# Designing a minibinder against a bacterial HicB-like antitoxin domain protein

Target, a HicB-like antitoxin of toxin-antitoxin system domain-containing protein: MNIPILYEKIIEKDFPEGYYYAHIPTLNLTTHGLGIEGAKSAAGDLIRLWLDEKTANNEPVNLNEEYLFSTIKM

Starting binder: GEPAVPTYNLNAIVSLEDDDGDRVRVIVSELVRRSDDEDLAEVVRAALAESLSTVPEVADVIDDILDALDDSVVVRVAPDNGTVSVRLRVRLR

Predicted structure:
């Protein structure tokens, strides 16, 4: 099972250096961590919490939705 | 060098169900800073309270949510990645 993650470097006043957001667009979840590895690990933990919550409520999770990434030049 | 204040990534899912069976689910993702003399549980509790106060659906029941955190909570700290994971299930009356 492969769940896409989009990383975004956090550039905010008073936020520690080297942190990234990890966006999980197919589940509409976001978290963060130190470096890409930390953000990915935190995302994995959040995804597990979310899936456990869905299972506990007997709710389906659609993990087969297509996810496409592109850019546009301005 | 200057030592940084220890920081943690808070991941929390709060699920509330009222008497009518309606469910509200709030997801909290915060950076939590803890100095050496602070209790991590109290810092996490404060971070949840502040974040949840901005959610109108749960504003009236924040005390019930925080009581659930104090009484019985699945809290997992991953020392290597610095994440605190919390999952709460609250049934409203």
């Amino acid at each position: 099972m492969n769940i896409p993650i989009l990383y975004e470097k956090i550039i905010e006043k008073d936020f520690p250096e080297g942190y990234y957001y990890a966006h999980i667009p197919t589940l509409n979840l976001t978290t963060h961590g130190l470096g890409i590895e930390g953000a990915k690990s935190a995302a994995g933990d959040l995804i597990r919490l979310w899936l456990d919550e869905k299972t506990a409520n007997n709710e389906p999770v659609n993990l087969n939705e297509e996810y496409l990434f592109s850019t546009i030049k301005m | 060098g200057e030592p940084a204040v220890p920081t943690y990534n808070l991941n929390a899912i709060v699920s509330l169900e009222d008497d009518d069976g309606d469910r509200v689910r709030v997801i909290v993702s915060e950076l939590v800073r803890r100095s050496d003399d602070e209790d991590l549980a109290e810092v996490v509790r404060a971070a949840l309270a502040e974040s949840l106060s901005t959610v109108p659906e749960v504003a009236d029941v924040i005390d019930d949510i925080l009581d659930a955190l104090d009484d019985s909570v699945v809290v997992r700290v991953a020392p290597d990645n610095g994440t605190v994971s919390v999952r709460l299930r609250v049934r409203l009356r």

All structures were computed, and each mutation's effect on binding was predicted rather than measured.

## Trial 1: L31T

L31T scored level with the starting design, which remained the baseline. The leucine, in the binder's second strand, had rested against target F15, P16, Y19 and H32. Threonine offers less hydrophobic surface, but the variant could not be placed reliably, leaving its tolerance unexplained.

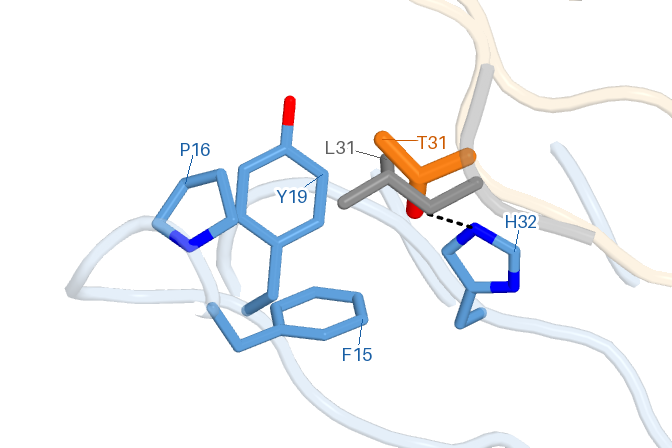
L31T beside target F15, P16, Y19 and H32, with the old side chain gray, the new one orange and target residues blue. Here and below, any dashes link polar atoms that lie close in one sampled model; some don't hold up in repeat predictions, and the text doesn't count them.

## Trial 2: R89M

R89M was predicted to leave binding about unchanged and was not kept. The third-strand arginine had hydrogen-bonded to target N57, whereas methionine only grazed E53 and N57. That bond therefore seemed dispensable.

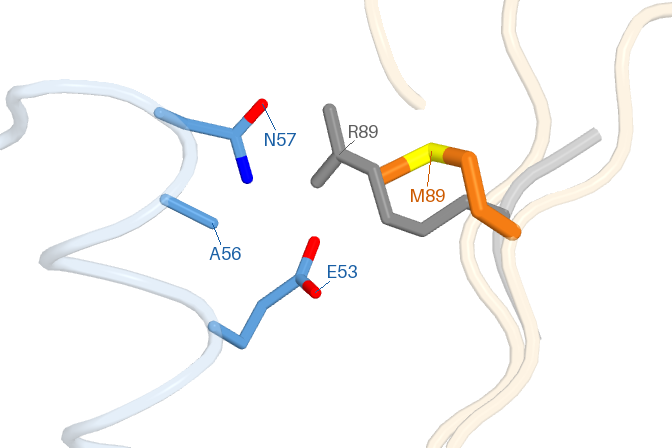
R89M with target E53, A56 and N57.

## Trial 3: A78E

The calculation was indifferent to A78E, so the baseline stood. The alanine, in a binder loop, had lain just within reach of target D45. Glutamate made no lasting target contact, as might be expected of one carboxylate near another.

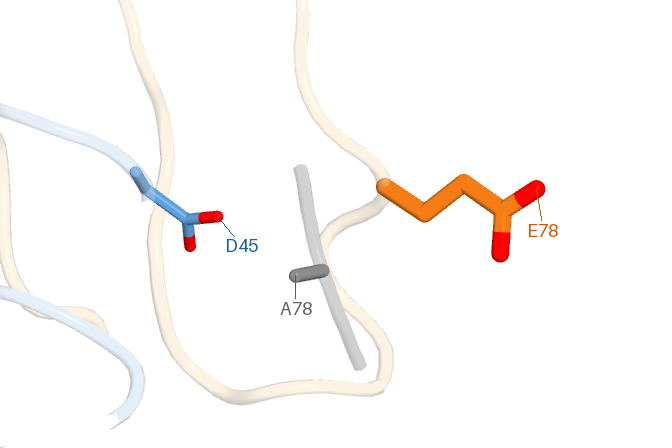
A78E near target D45.

## Trial 4: R76Y

R76Y performed like the baseline in silico and was set aside. This loop arginine had only brushed target R48. The variant's placement was uncertain, but the tie suggested little benefit from removing a like charge there.

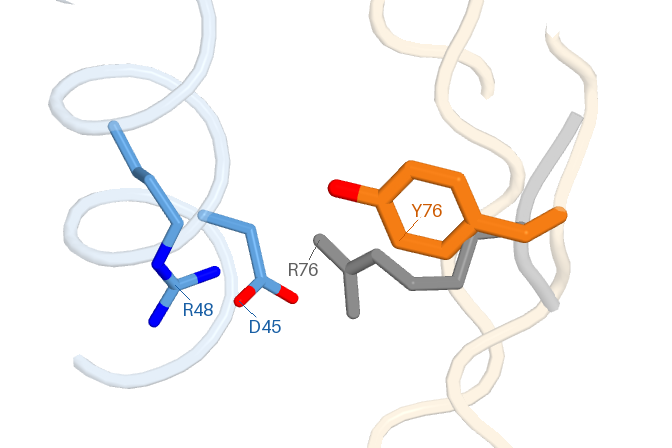
R76Y near target D45 and R48.

## Trial 5: I13A/R87V

I13A/R87V was predicted to destabilize the complex and was dropped. Binder I13, in the first strand, had nestled against target L46, L49 and W50. Binder R87 had lain along L49, D52 and E53, forming a salt bridge with E53. No dependable pose emerged. Shortening both side chains plausibly uncovered the hydrophobic face of the target helix, but their effects could not be separated.

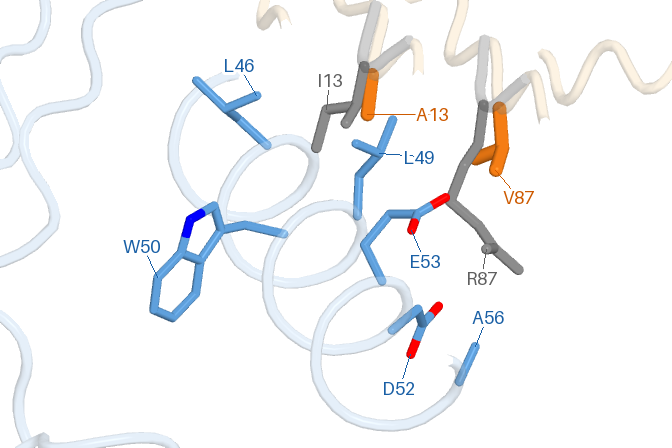
I13A/R87V with target L46, L49, W50, D52 and E53.

## Trial 6: R87Q

R87Q scored alongside the baseline and did not replace it. Glutamine gave up the salt bridge to target E53 but stayed against L49 and hydrogen-bonded to its backbone. Binder R89 also lost its bond to target N57. A flexible polar side chain apparently sufficed at position 87 without a charge.

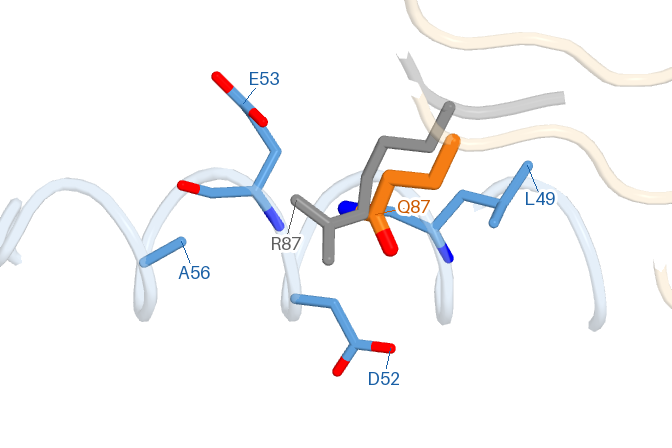
R87Q with target L49, D52 and E53.

## Trial 7: A78N

A78N was favored by the calculation and became the baseline. Where alanine had hardly reached target D45, asparagine settled against it and formed a hydrogen bond. Unlike the glutamate tried earlier, a neutral amide can donate to a carboxylate without repelling it. This probably explained the gain, which came even though binder N9 lost its bond to the backbone of target H32.

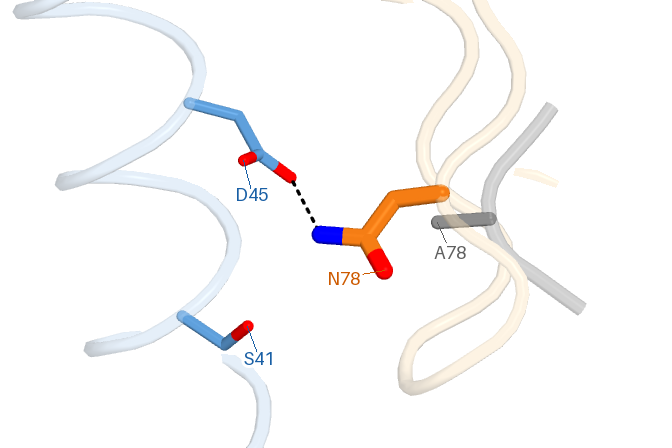
A78N with target S41 and D45.

## Trial 8: N11R

N11R scored far below the baseline and was discarded. The first-strand asparagine had hydrogen-bonded to target T31 and the backbone of A42 while touching L46, linking a target strand and helix. The variant had no trustworthy pose, but arginine was probably too long for this junction.

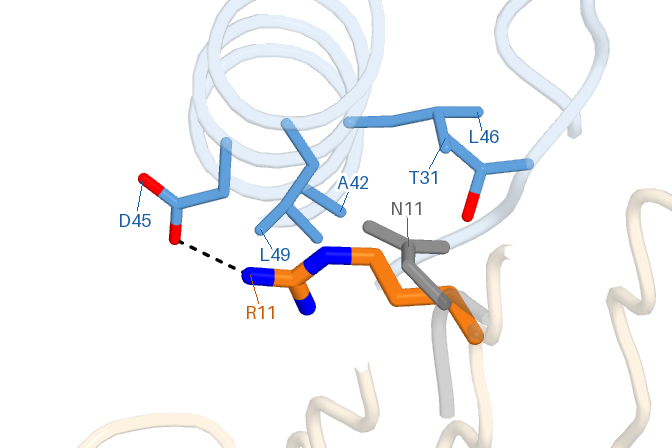
N11R with target T31, A42 and L46.

## Trial 9: S85R

S85R was expected to hurt binding and was not retained. The third-strand serine had sat against target L49. Arginine might seem suited to the nearby acidic residues D45 and D52, yet no binding geometry was resolved. Its bulk may have been hard to accommodate against the helix.

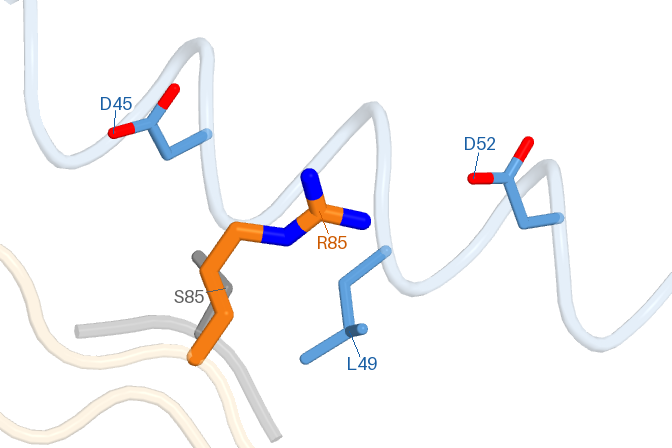
S85R with target D45, L49 and D52.

## Trial 10: R87Y

R87Y underperformed in silico, leaving the baseline in place. Tyrosine touched target E53 but lost arginine's salt bridge and its contacts with L49 and D52, while binder S15 gained contact with E53. Because glutamine had been tolerated, the missing charge was an unlikely sole cause. The rigid ring perhaps followed the helix surface less well.

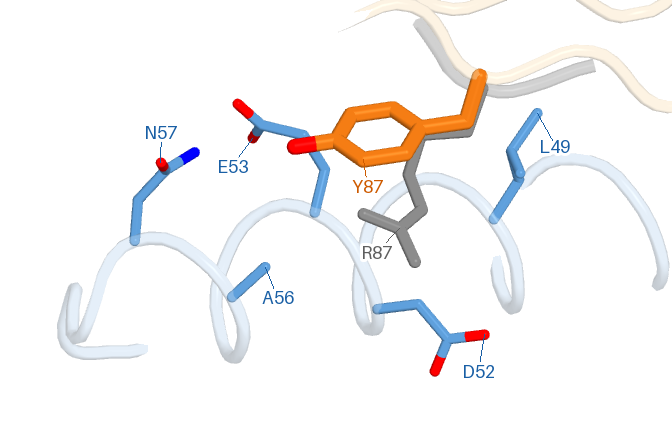
R87Y with target L49, D52 and E53.

## Trial 11: A12W

A12W was strongly disfavored by the calculation and was abandoned. The first-strand alanine had made only glancing contact with target L49, and the variant could not be positioned with certainty. Strand side chains alternate faces, so a tryptophan between the interface residues N11 and I13 may have crowded the binder's own fold.

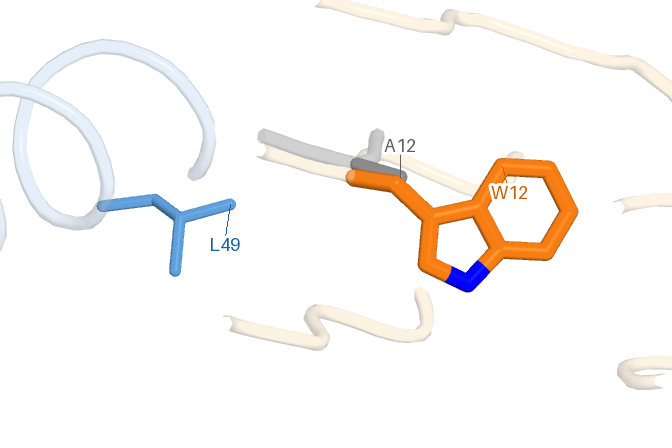
A12W near target L49.

## Trial 12: E30V/S85N

E30V/S85N outperformed the baseline in silico and was carried forward. At binder position 30, valine merely skimmed target H32, as glutamate had. N85 kept serine's contact with target L49 and also met D45, forming a hydrogen bond.

Elsewhere, binder N9 regained its bond to the H32 backbone, R33 reached target P16 and R89 reached A56, while T83 lost contact with D45. A compact donor beside D45 was a plausible benefit, but so was valine's preference for strands, and neither mutation was tested alone.

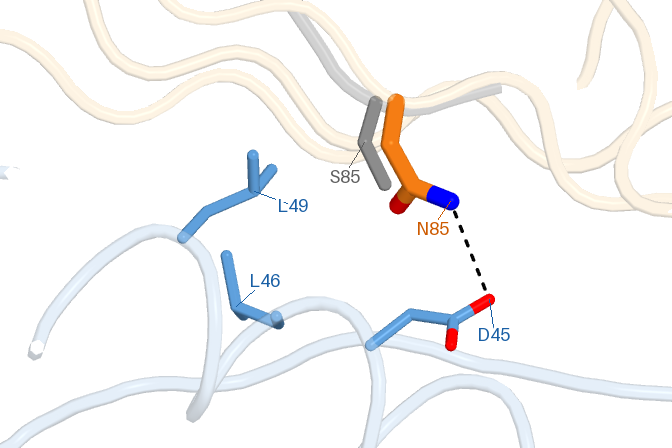
S85N with target D45, L46 and L49.

## Trial 13: I27P/N81L

I27P/N81L was predicted to destabilize the complex severely and was rejected. Proline preserved isoleucine's contact with target L29, but its missing backbone NH may have disturbed the binder's second strand. Loop residue N81 had hydrogen-bonded to target D45 and to the side chain and backbone of S41, whereas leucine simply leaned on G38. Binder R89 also left target A56. Either mutation could have caused the decline.

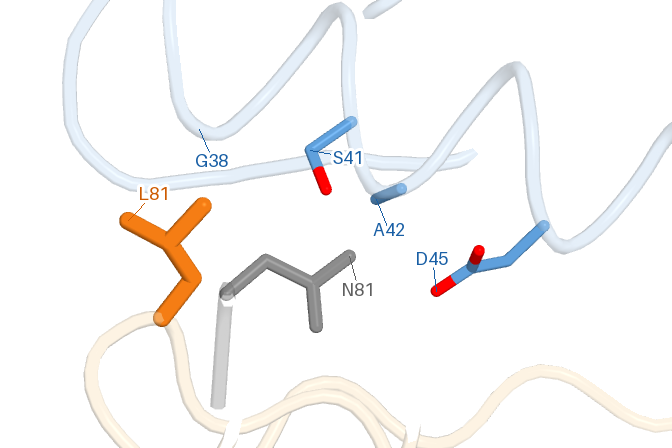
N81L with target G38, S41 and D45.

## Trial 14: N9T

N9T scored far above the baseline and took its place. Like asparagine, the first-strand threonine lay against target H32 and hydrogen-bonded to its side chain and backbone. Binder T83 gained contact with target A42 and a bond to D45, while R33 lost contact with P16.

The unchanged contacts at position 9 did not explain so large a gain. Threonine's compact, β-branched shape may have steadied the strand and seated the binder better.

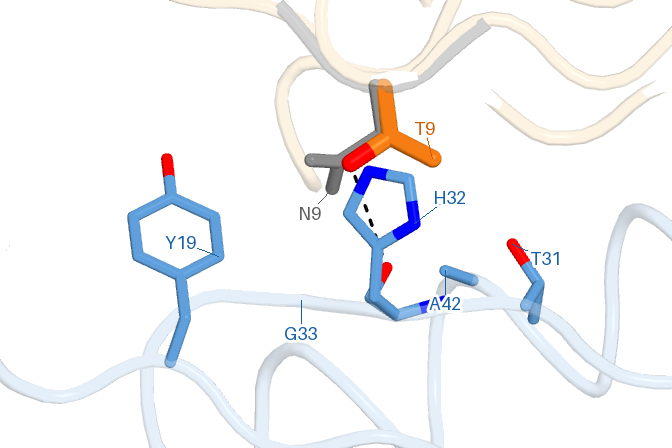
N9T with target Y19, T31, H32 and G33.

## Trial 15: N81Q

N81Q was disfavored by the calculation, so asparagine stayed. Glutamine still touched and hydrogen-bonded to target S41 but lost the bonds to its backbone and to D45. Binder R33 also lost a bond to the target D14 backbone, and R89 slipped off A56. The extra methylene probably carried the amide out of register.

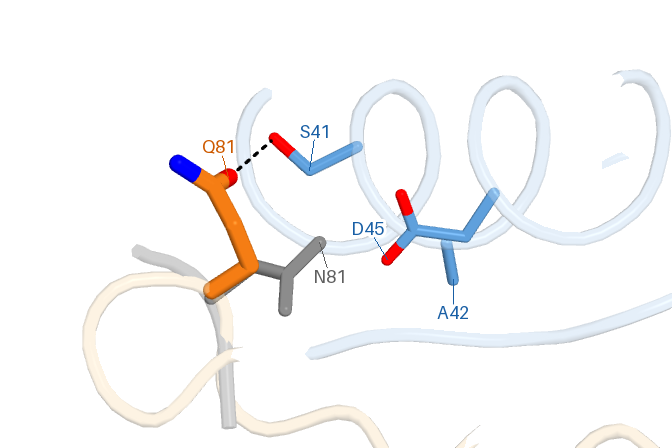
N81Q with target S41, A42 and D45.

## Trial 16: R25K

R25K was expected to neither help nor hurt and was not adopted. The second-strand arginine had formed salt bridges with target E53 and E59. Lysine lost both and remained near the like-charged K54, while binder S15 gained contact with E53. The bridges seemed to contribute little overall, perhaps because water competed for these charges.

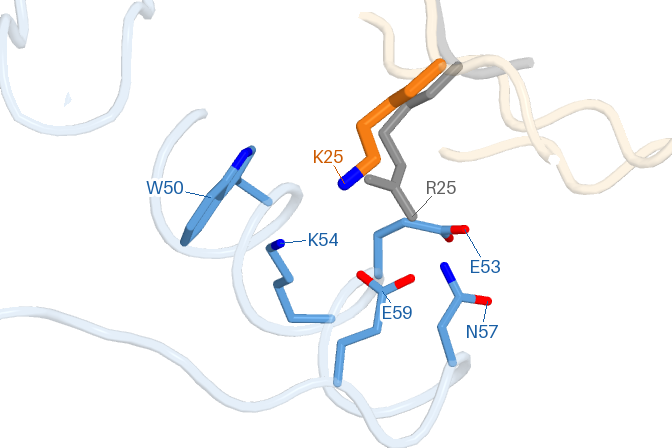
R25K with target E53, K54 and E59.

## Trial 17: I13L

I13L roughly matched the baseline in silico, and isoleucine was retained. Leucine kept the contacts with target W50 and E53 but lost L46 and L49, while binder R25 gained contact with W50. A hydrophobic side chain of similar size was apparently enough, despite its different branching.

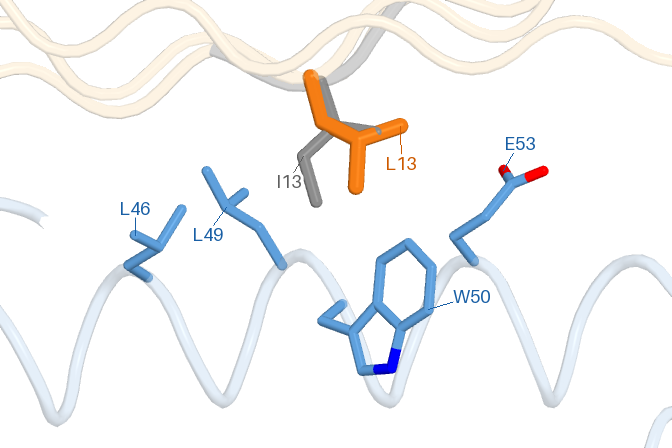
I13L with target L46, L49, W50 and E53.

## Trial 18: T9Y

T9Y was expected to hurt binding badly and was discarded. Threonine had fitted against target H32, bonding to both its side chain and backbone. The variant's pose was unresolved, but tyrosine was probably too large for a site that had accepted asparagine and threonine.

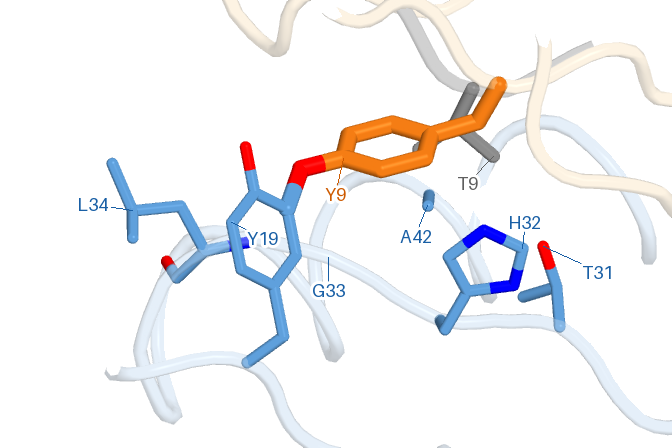
T9Y with target Y19, T31, H32 and G33.

## What the predictions favored

The best design came from trial 14 and carried N9T/E30V/A78N/S85N. It scored far above the start, with a confidently modelled interface.

Final binder: GEPAVPTYTLNAIVSLEDDDGDRVRVIVSVLVRRSDDEDLAEVVRAALAESLSTVPEVADVIDDILDALDDSVVVRVNPDNGTVNVRLRVRLR

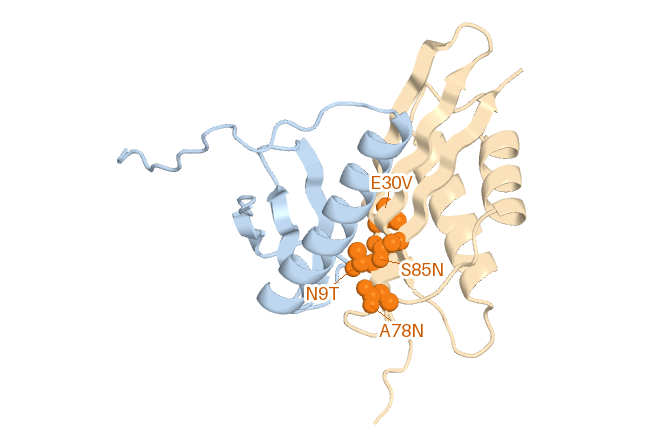
The final complex, with the target pale blue, the binder pale orange and side chains that differ from the start as orange spheres.

Along the target's strand at T31 and H32, the predictions favored compact hydrogen-bonding residues: threonine at binder position 9 and asparagine at 11. Around target S41 and D45, they favored short neutral donors, supplied by binder N78, N81, T83 and N85, although N85 was only introduced together with V30.

The hydrophobic patch of target L46, L49 and W50 was covered by isoleucine at binder position 13, with leucine an acceptable substitute. Near target E53, position 87 suited a flexible polar residue, and the individual salt bridges from R25 and R87 appeared optional.

The calculations argued against bulky side chains at binder positions 9, 11, 12 and 85, tyrosine at 87, and lengthening the amide at 81. Overall, they favored short, well-placed polar groups beside a hydrophobic contact with the target helix.